Side-chain edits in a minibinder against a bacterial multi-ubiquitin domain-containing protein

Target sequence: MEKHSNKQIIDDIIDLEQYAKKGEKPPKGKRYRIRIDKDYYVVDVSEMTGREILVLAGKTPPERFRLDQKLKGGATQKIELSDIVDLTTPGMERFMTLPLDQTEGGV

Starting binder sequence: QSPAELERAIADAFTVRTQLFRNPDEAPDPALYAELLRQSDRLRALYRRFKAVEGRDPALNREIERAMRDFERALAAYRRAANQ

The target is a multi-ubiquitin domain-containing protein from bacteria, or possibly one domain of it, and the binder is a helical miniprotein of 84 residues. Every structure and binding outcome described here is computed rather than measured.

The site combines a target helix, carrying Arg51, Glu52, Val55 and Leu56, with nearby strand and loop residues, including Asp44, Glu47, Thr49, Ser82 and Ile84. It thus offers both nonpolar surface and several acidic groups. At the start, the binder's first helix lies against the target helix, and the loop that follows reaches target Leu56. The binder's second helix meets the acidic residues and extends to target Ser82 and Ile84. Each round makes one edit to the current lead, initially the starting design, and compares the variant with it.

Round 1. The edit p.Tyr47Phe, in the second helix, is predicted to impair binding. Binder Tyr47 rests against target Thr49 and Ile84, whereas phenylalanine keeps Ile84 but loses Thr49. Binder Lys51 also loses its hydrogen bond to the backbone of target Ser82. Since the side chains differ only by a hydroxyl, that group probably helps seat this part of the helix. Tyr47 stays.

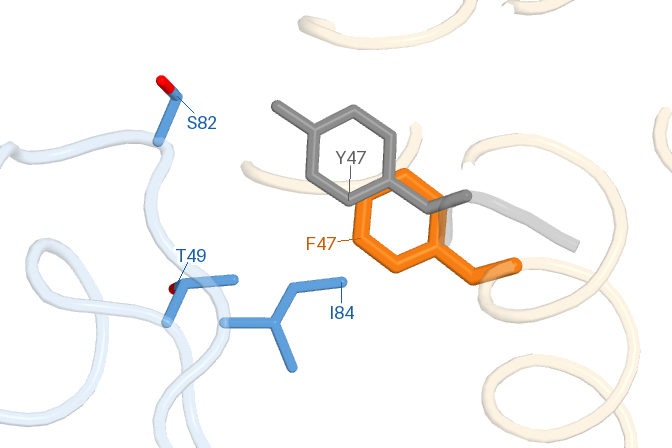
The edit p.Tyr47Phe, with the old side chain in gray, the new one in orange, and target Thr49, Ser82 and Ile84 in blue. Only one of the repeated predictions is pictured each time, with dashes for its possible hydrogen bonds; a bond that most other predictions lack is treated as absent in the text.

Round 2. With p.Phe14Lys, in the first helix, the design ranks far lower. Binder Phe14 lies against target Thr49 and Glu52, but the lysine variant cannot be placed reliably on the target. A nearby glutamate might seem to invite a positive charge, yet this position probably needs nonpolar packing, and burying a charge is costly. Phe14 is retained.

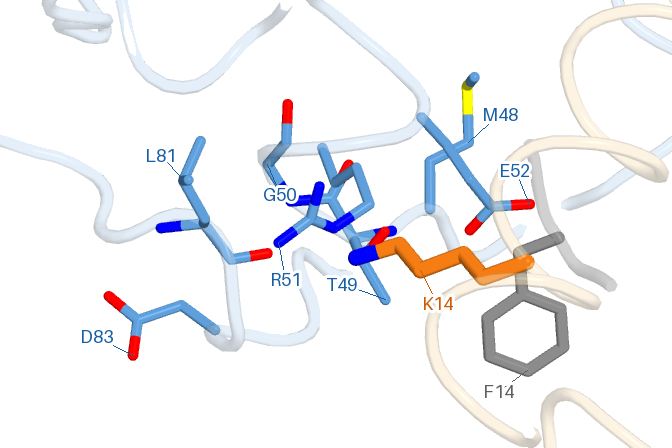
The p.Phe14Lys variant laid onto the earlier pose, among target residues including Thr49, Arg51 and Glu52.

Round 3. For p.Thr15Tyr, also in the first helix, the predicted effect is strongly negative. The compact threonine touches target Val55, and with tyrosine no convincing bound arrangement emerges. A likely reason is that the large ring has too little room between the binder and target helices. The current lead is unchanged.

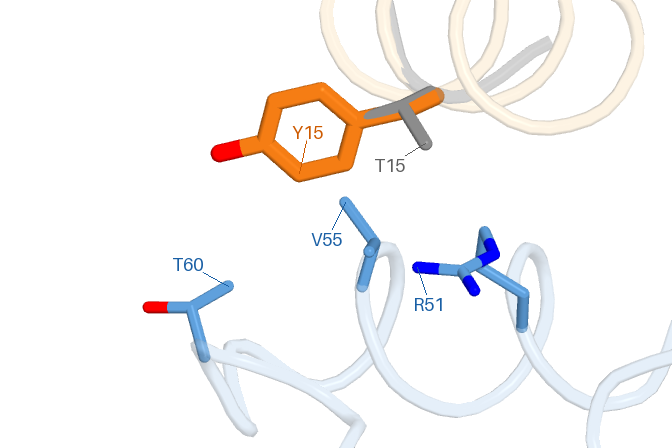
The edit p.Thr15Tyr beside target Arg51, Val55 and Thr60.

Round 4. In the second helix, p.Tyr33Lys leaves the ranking about the same. The tyrosine's hydrogen bond to target Asp44 becomes a salt bridge, but the lysine also sits near the positive charge of target Arg31. Elsewhere, binder Thr18 gains a hydrogen bond to target Glu52. Attraction and repulsion may roughly cancel, which is why a new charge must be judged against all its neighbours. The edit is not kept.

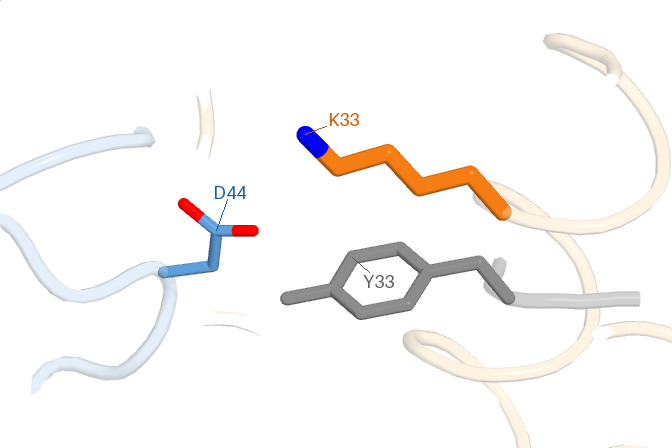
The edit p.Tyr33Lys with target Asp44.

Round 5. The second-helix edit p.Tyr47Val is predicted to impair binding severely. Where tyrosine covers target Thr49 and Ile84, valine yields no trustworthy model of the complex. It is probably too short to span that surface, and its branching near the backbone suits a helix less well. Read with round 1, this suggests that both ring and hydroxyl contribute. Tyr47 again stays.

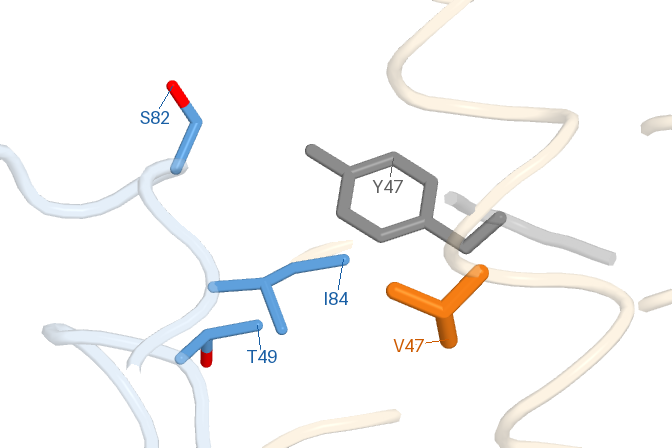
The edit p.Tyr47Val near target Thr49, Ser82 and Ile84.

Round 6. The loop edit p.Arg22Leu is predicted to improve binding greatly. Arginine donates a hydrogen bond to the backbone of target Leu56, while leucine packs against that residue, and the binder shifts on the target. Binder Thr18 trades its contacts with target Val55 and Leu56 for a hydrogen bond to Glu52, and binder Ala11 leaves target Arg51. A hydrophobic side chain seems to suit this patch better than a charged one, though the repositioning may also contribute. This variant becomes the current lead.

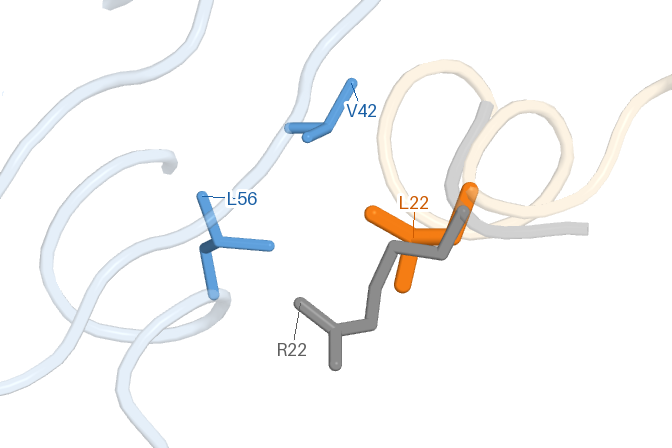
The edit p.Arg22Leu with target Val42 and Leu56, the old binder laid onto the new pose.

Round 7. At the same loop position, p.Leu22Ala ranks far lower. Leucine's contact with target Leu56 disappears, and alanine finds no lasting partner. Binder Thr18 now touches target Leu56 and binder Tyr47 touches target Thr49, but these gains do not compensate. Being nonpolar is apparently insufficient here, as the side chain must also reach the surface. Leu22 is kept.

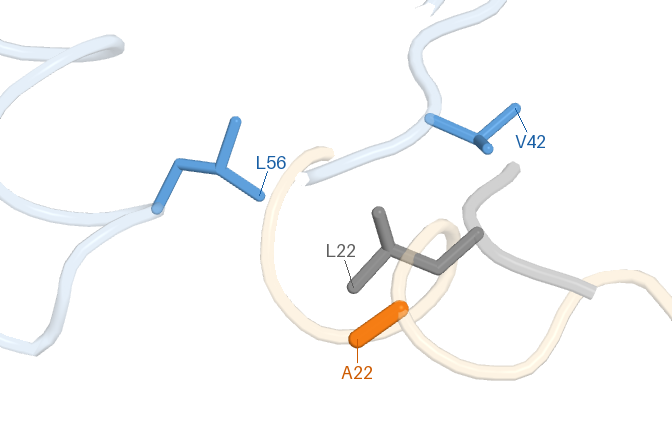
The edit p.Leu22Ala with target Val42 and Leu56.

Round 8. The predicted effect of p.Arg17Lys, in the first helix, is neutral. Either side chain forms a salt bridge with target Asp44, suggesting that the charge matters more than the group carrying it. New contacts from binder Thr15 to target Arg51 and Glu52, and from binder Gln19 to target Val55, bring no clear advantage. Arg17 remains.

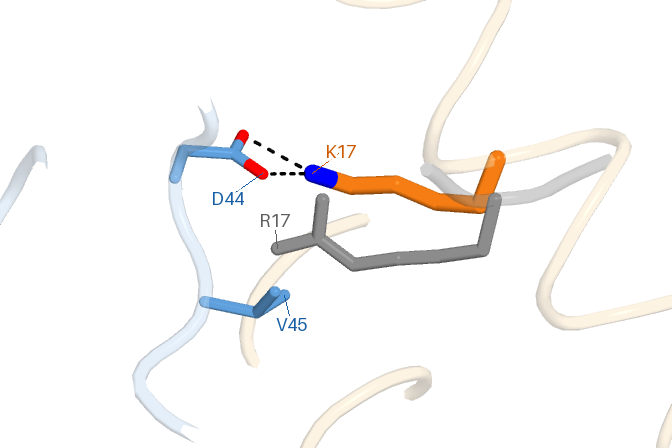
The edit p.Arg17Lys beside target Asp44 and Val45.

Round 9. With p.Phe21Pro, in the loop, the design ranks higher. Phenylalanine leans on target Asp44, while proline has no consistent contact, so the benefit is probably indirect. Proline restricts the backbone and may present its neighbour better: binder Leu22 gains packing against target Val42 and a backbone hydrogen bond with target Arg31. Binder Thr18 swaps its bond to target Glu52 for contact with Leu56, while binder Tyr33 and Arg48 release target Asp44 and Ile84, respectively. Pro21 joins Leu22 in the current lead.

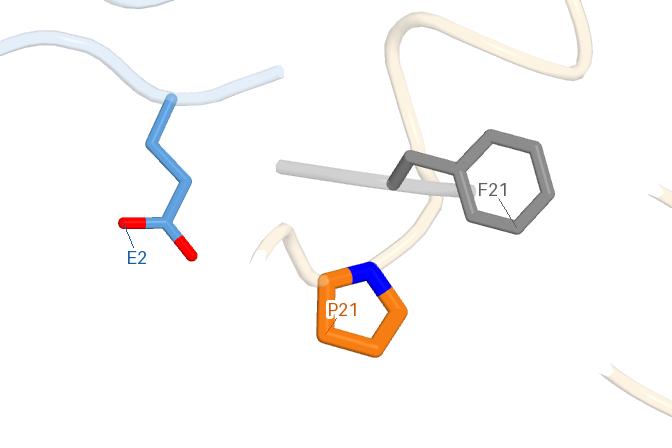
The edit p.Phe21Pro with target Glu2, the old binder laid onto the new pose.

Round 10. The first-helix edit p.Thr15Val makes little difference to predicted binding. Both residues touch target Arg51 and Val55, although binder Thr18 loses contact with target Leu56. Valine has nearly the shape of threonine without the hydroxyl, so, given round 3, compact size seems to be the requirement. The current lead keeps Thr15.

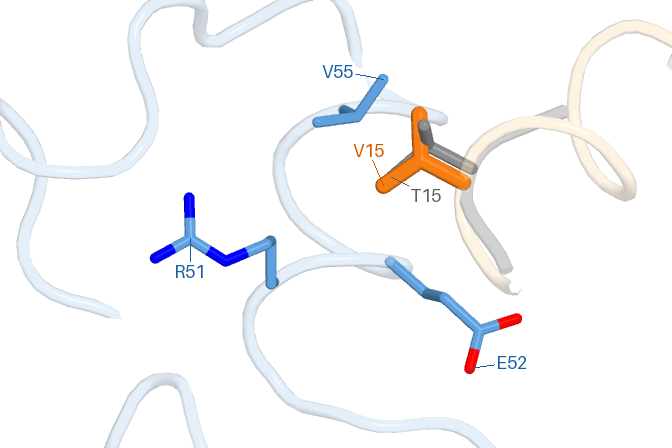
The edit p.Thr15Val facing target Arg51, Glu52 and Val55.

Round 11. Early in the first helix, p.Glu7Tyr has a strongly negative predicted effect. Glutamate only grazes target Ser82, whereas tyrosine packs against it and hydrogen-bonds to the backbone of target Leu81. Binder Arg8 meanwhile loses its packing against target Arg51. These changes do not explain so large a drop, and they show that added contacts need not improve a design. The edit is discarded.

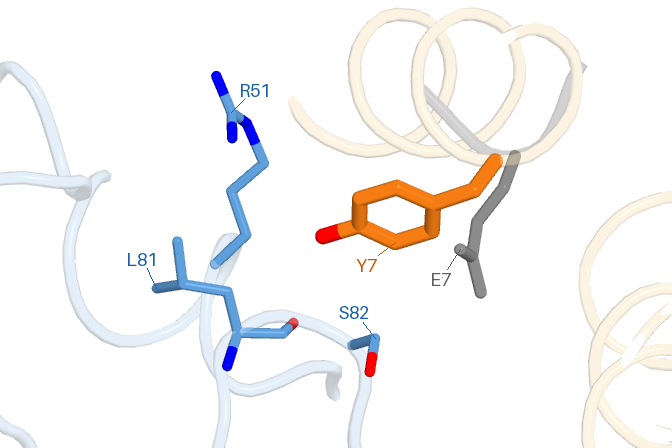
The edit p.Glu7Tyr with target Arg51, Leu81 and Ser82.

Round 12. One position along, p.Arg8Tyr ranks about level with the current lead. Binder Arg8 forms a salt bridge with target Glu63 and lies against target Arg51 despite their like charges. Tyrosine keeps the packing but has neither the attraction nor the repulsion, plausibly an even trade. Binder Lys51 also gains a hydrogen bond to the backbone of target Ser82. Arg8 stays.

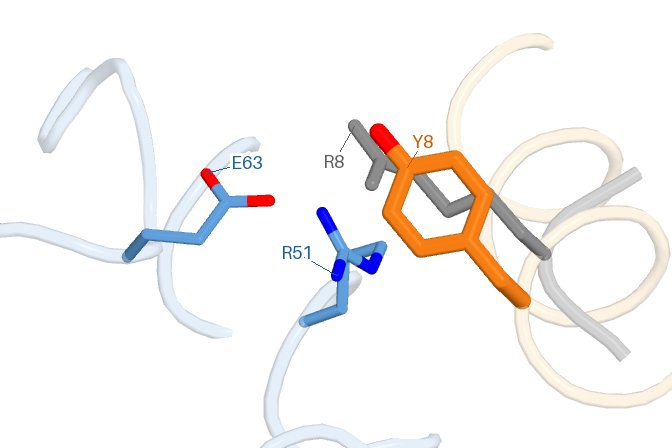
The edit p.Arg8Tyr near target Arg51 and Glu63.

Round 13. For p.Phe14Leu, in the first helix, the predicted effect is positive. Leucine keeps the contact with target Glu52 and gives up Thr49. Around it, new packing appears between binder Thr15 and target Glu52, binder Arg17 and target Met1, and binder Arg44 and target Glu47. A smaller side chain that remains nonpolar, unlike the lysine of round 2, may let the surfaces settle closer. Leu14 is carried forward.

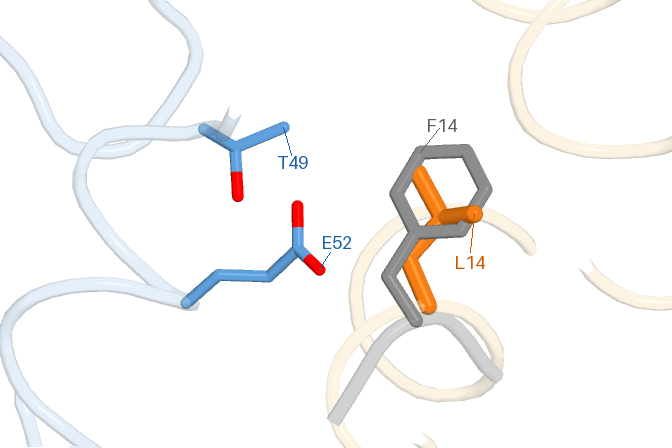
The edit p.Phe14Leu beside target Thr49 and Glu52.

Round 14. In the second helix, p.Arg44Lys leaves predicted binding essentially unchanged. Lysine preserves arginine's salt bridge with target Glu52 and its hydrogen bond to the backbone of target Glu47. Packing against target Val45 and Glu47 goes, as does the bond from binder Tyr47 to the backbone of target Ser82. The preserved polar interactions therefore look like this position's main contribution. Arg44 is retained.

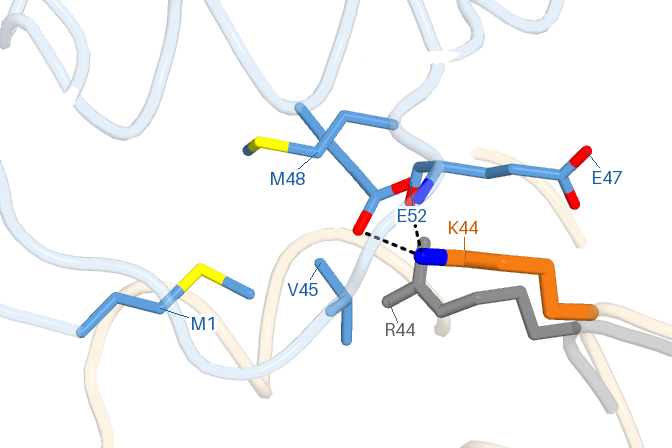
The edit p.Arg44Lys among target residues including Val45, Glu47 and Glu52.

Round 15. The first-helix edit p.Asp12Gly ranks about the same. Aspartate merely brushes target Arg51, and glycine makes no persistent contact, so this position appears peripheral. Binder Arg8 again loses its packing against target Arg51, which suggests that this loss alone does not account for round 11. The edit is not adopted.

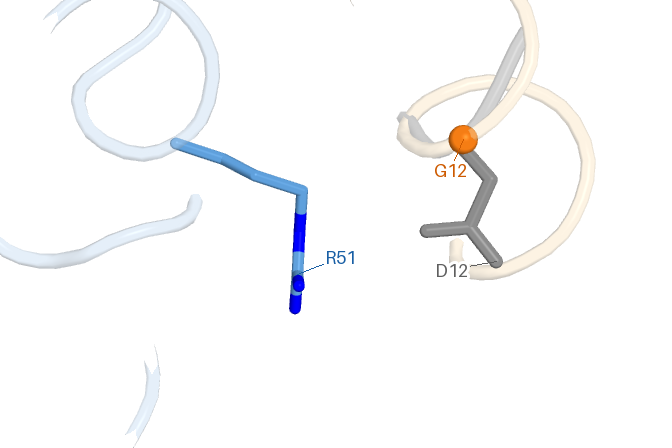
The edit p.Asp12Gly with target Arg51.

Round 16. Also in the first helix, p.Arg17Tyr is predicted to impair binding sharply. Binder Arg17 pairs with target Asp44 and lies along target Met1 and Val45, while the tyrosine variant has no dependable placement. Since lysine is tolerated in round 8, the likely problem is replacing a flexible, positive side chain with a bulky, neutral ring. Arg17 stays.

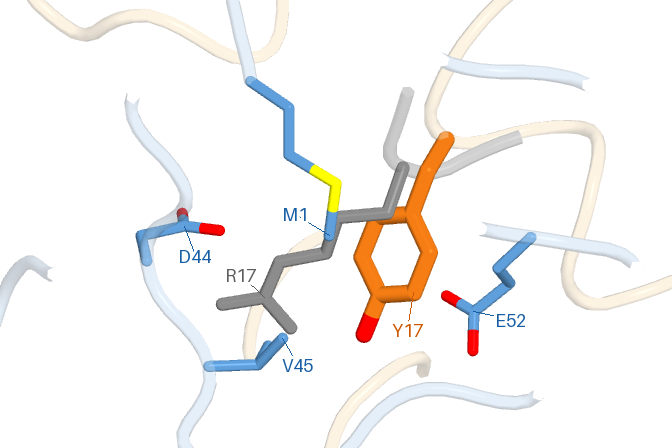
The p.Arg17Tyr variant laid onto the earlier pose, with target Met1, Asp44, Val45 and Glu52.

Round 17. With p.Arg44His, in the second helix, the design ranks far lower. The salt bridge to target Glu52 becomes a hydrogen bond, and the contacts with target Val45 and Glu47 vanish. Binder Arg17 and Leu20 lose their hold on target Met1, and at target Arg51 a salt bridge from binder Asp12 appears as packing from binder Arg8 goes. Shorter and mostly uncharged, histidine probably cannot do the job that arginine and lysine share. The edit is rejected.

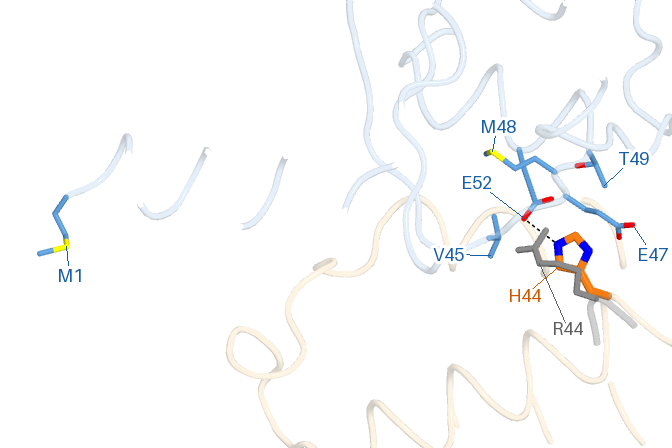
The edit p.Arg44His among target residues including Met1, Val45, Glu47 and Glu52.

The best design overall comes from round 13 and carries p.Phe14Leu/p.Phe21Pro/p.Arg22Leu. It ranks far higher than the start, and its interface is predicted with confidence.

Final binder sequence: QSPAELERAIADALTVRTQLPLNPDEAPDPALYAELLRQSDRLRALYRRFKAVEGRDPALNREIERAMRDFERALAAYRRAANQ

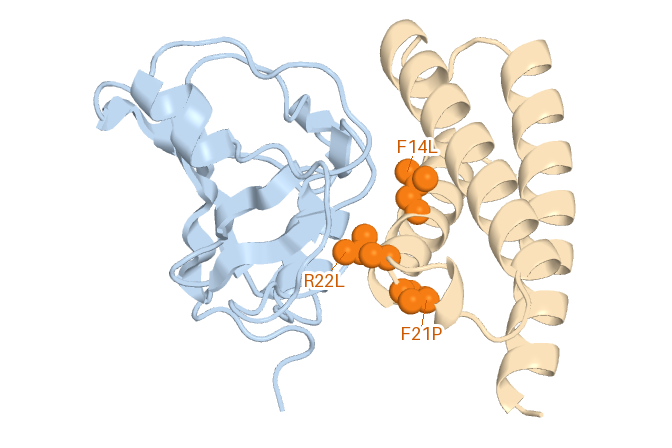
The whole final complex, with the target in pale blue, the binder in pale orange, and side chains that differ from the start as orange spheres.

Against the target helix, the predictions favor a medium-sized nonpolar residue at binder position 14 and a compact threonine or valine at 15. In the binder loop they favor proline at 21 followed by leucine, which in the final model lies against target Met1, Glu2, Val42 and Asp44 instead of Leu56. For the acidic patch they favor long, positive side chains, arginine or lysine, at binder position 17 to meet target Asp44 and at binder position 44 to meet target Glu52 and the Glu47 backbone. Tyrosine is preferred at binder position 47, over target Thr49 and Ile84.

Binder positions 8, 12 and 33 tolerate the replacements tried. The predictions argue against lysine at 14, tyrosine at 7, 15 or 17, arginine or alanine at 22, histidine at 44, and removing either the hydroxyl or the ring at 47.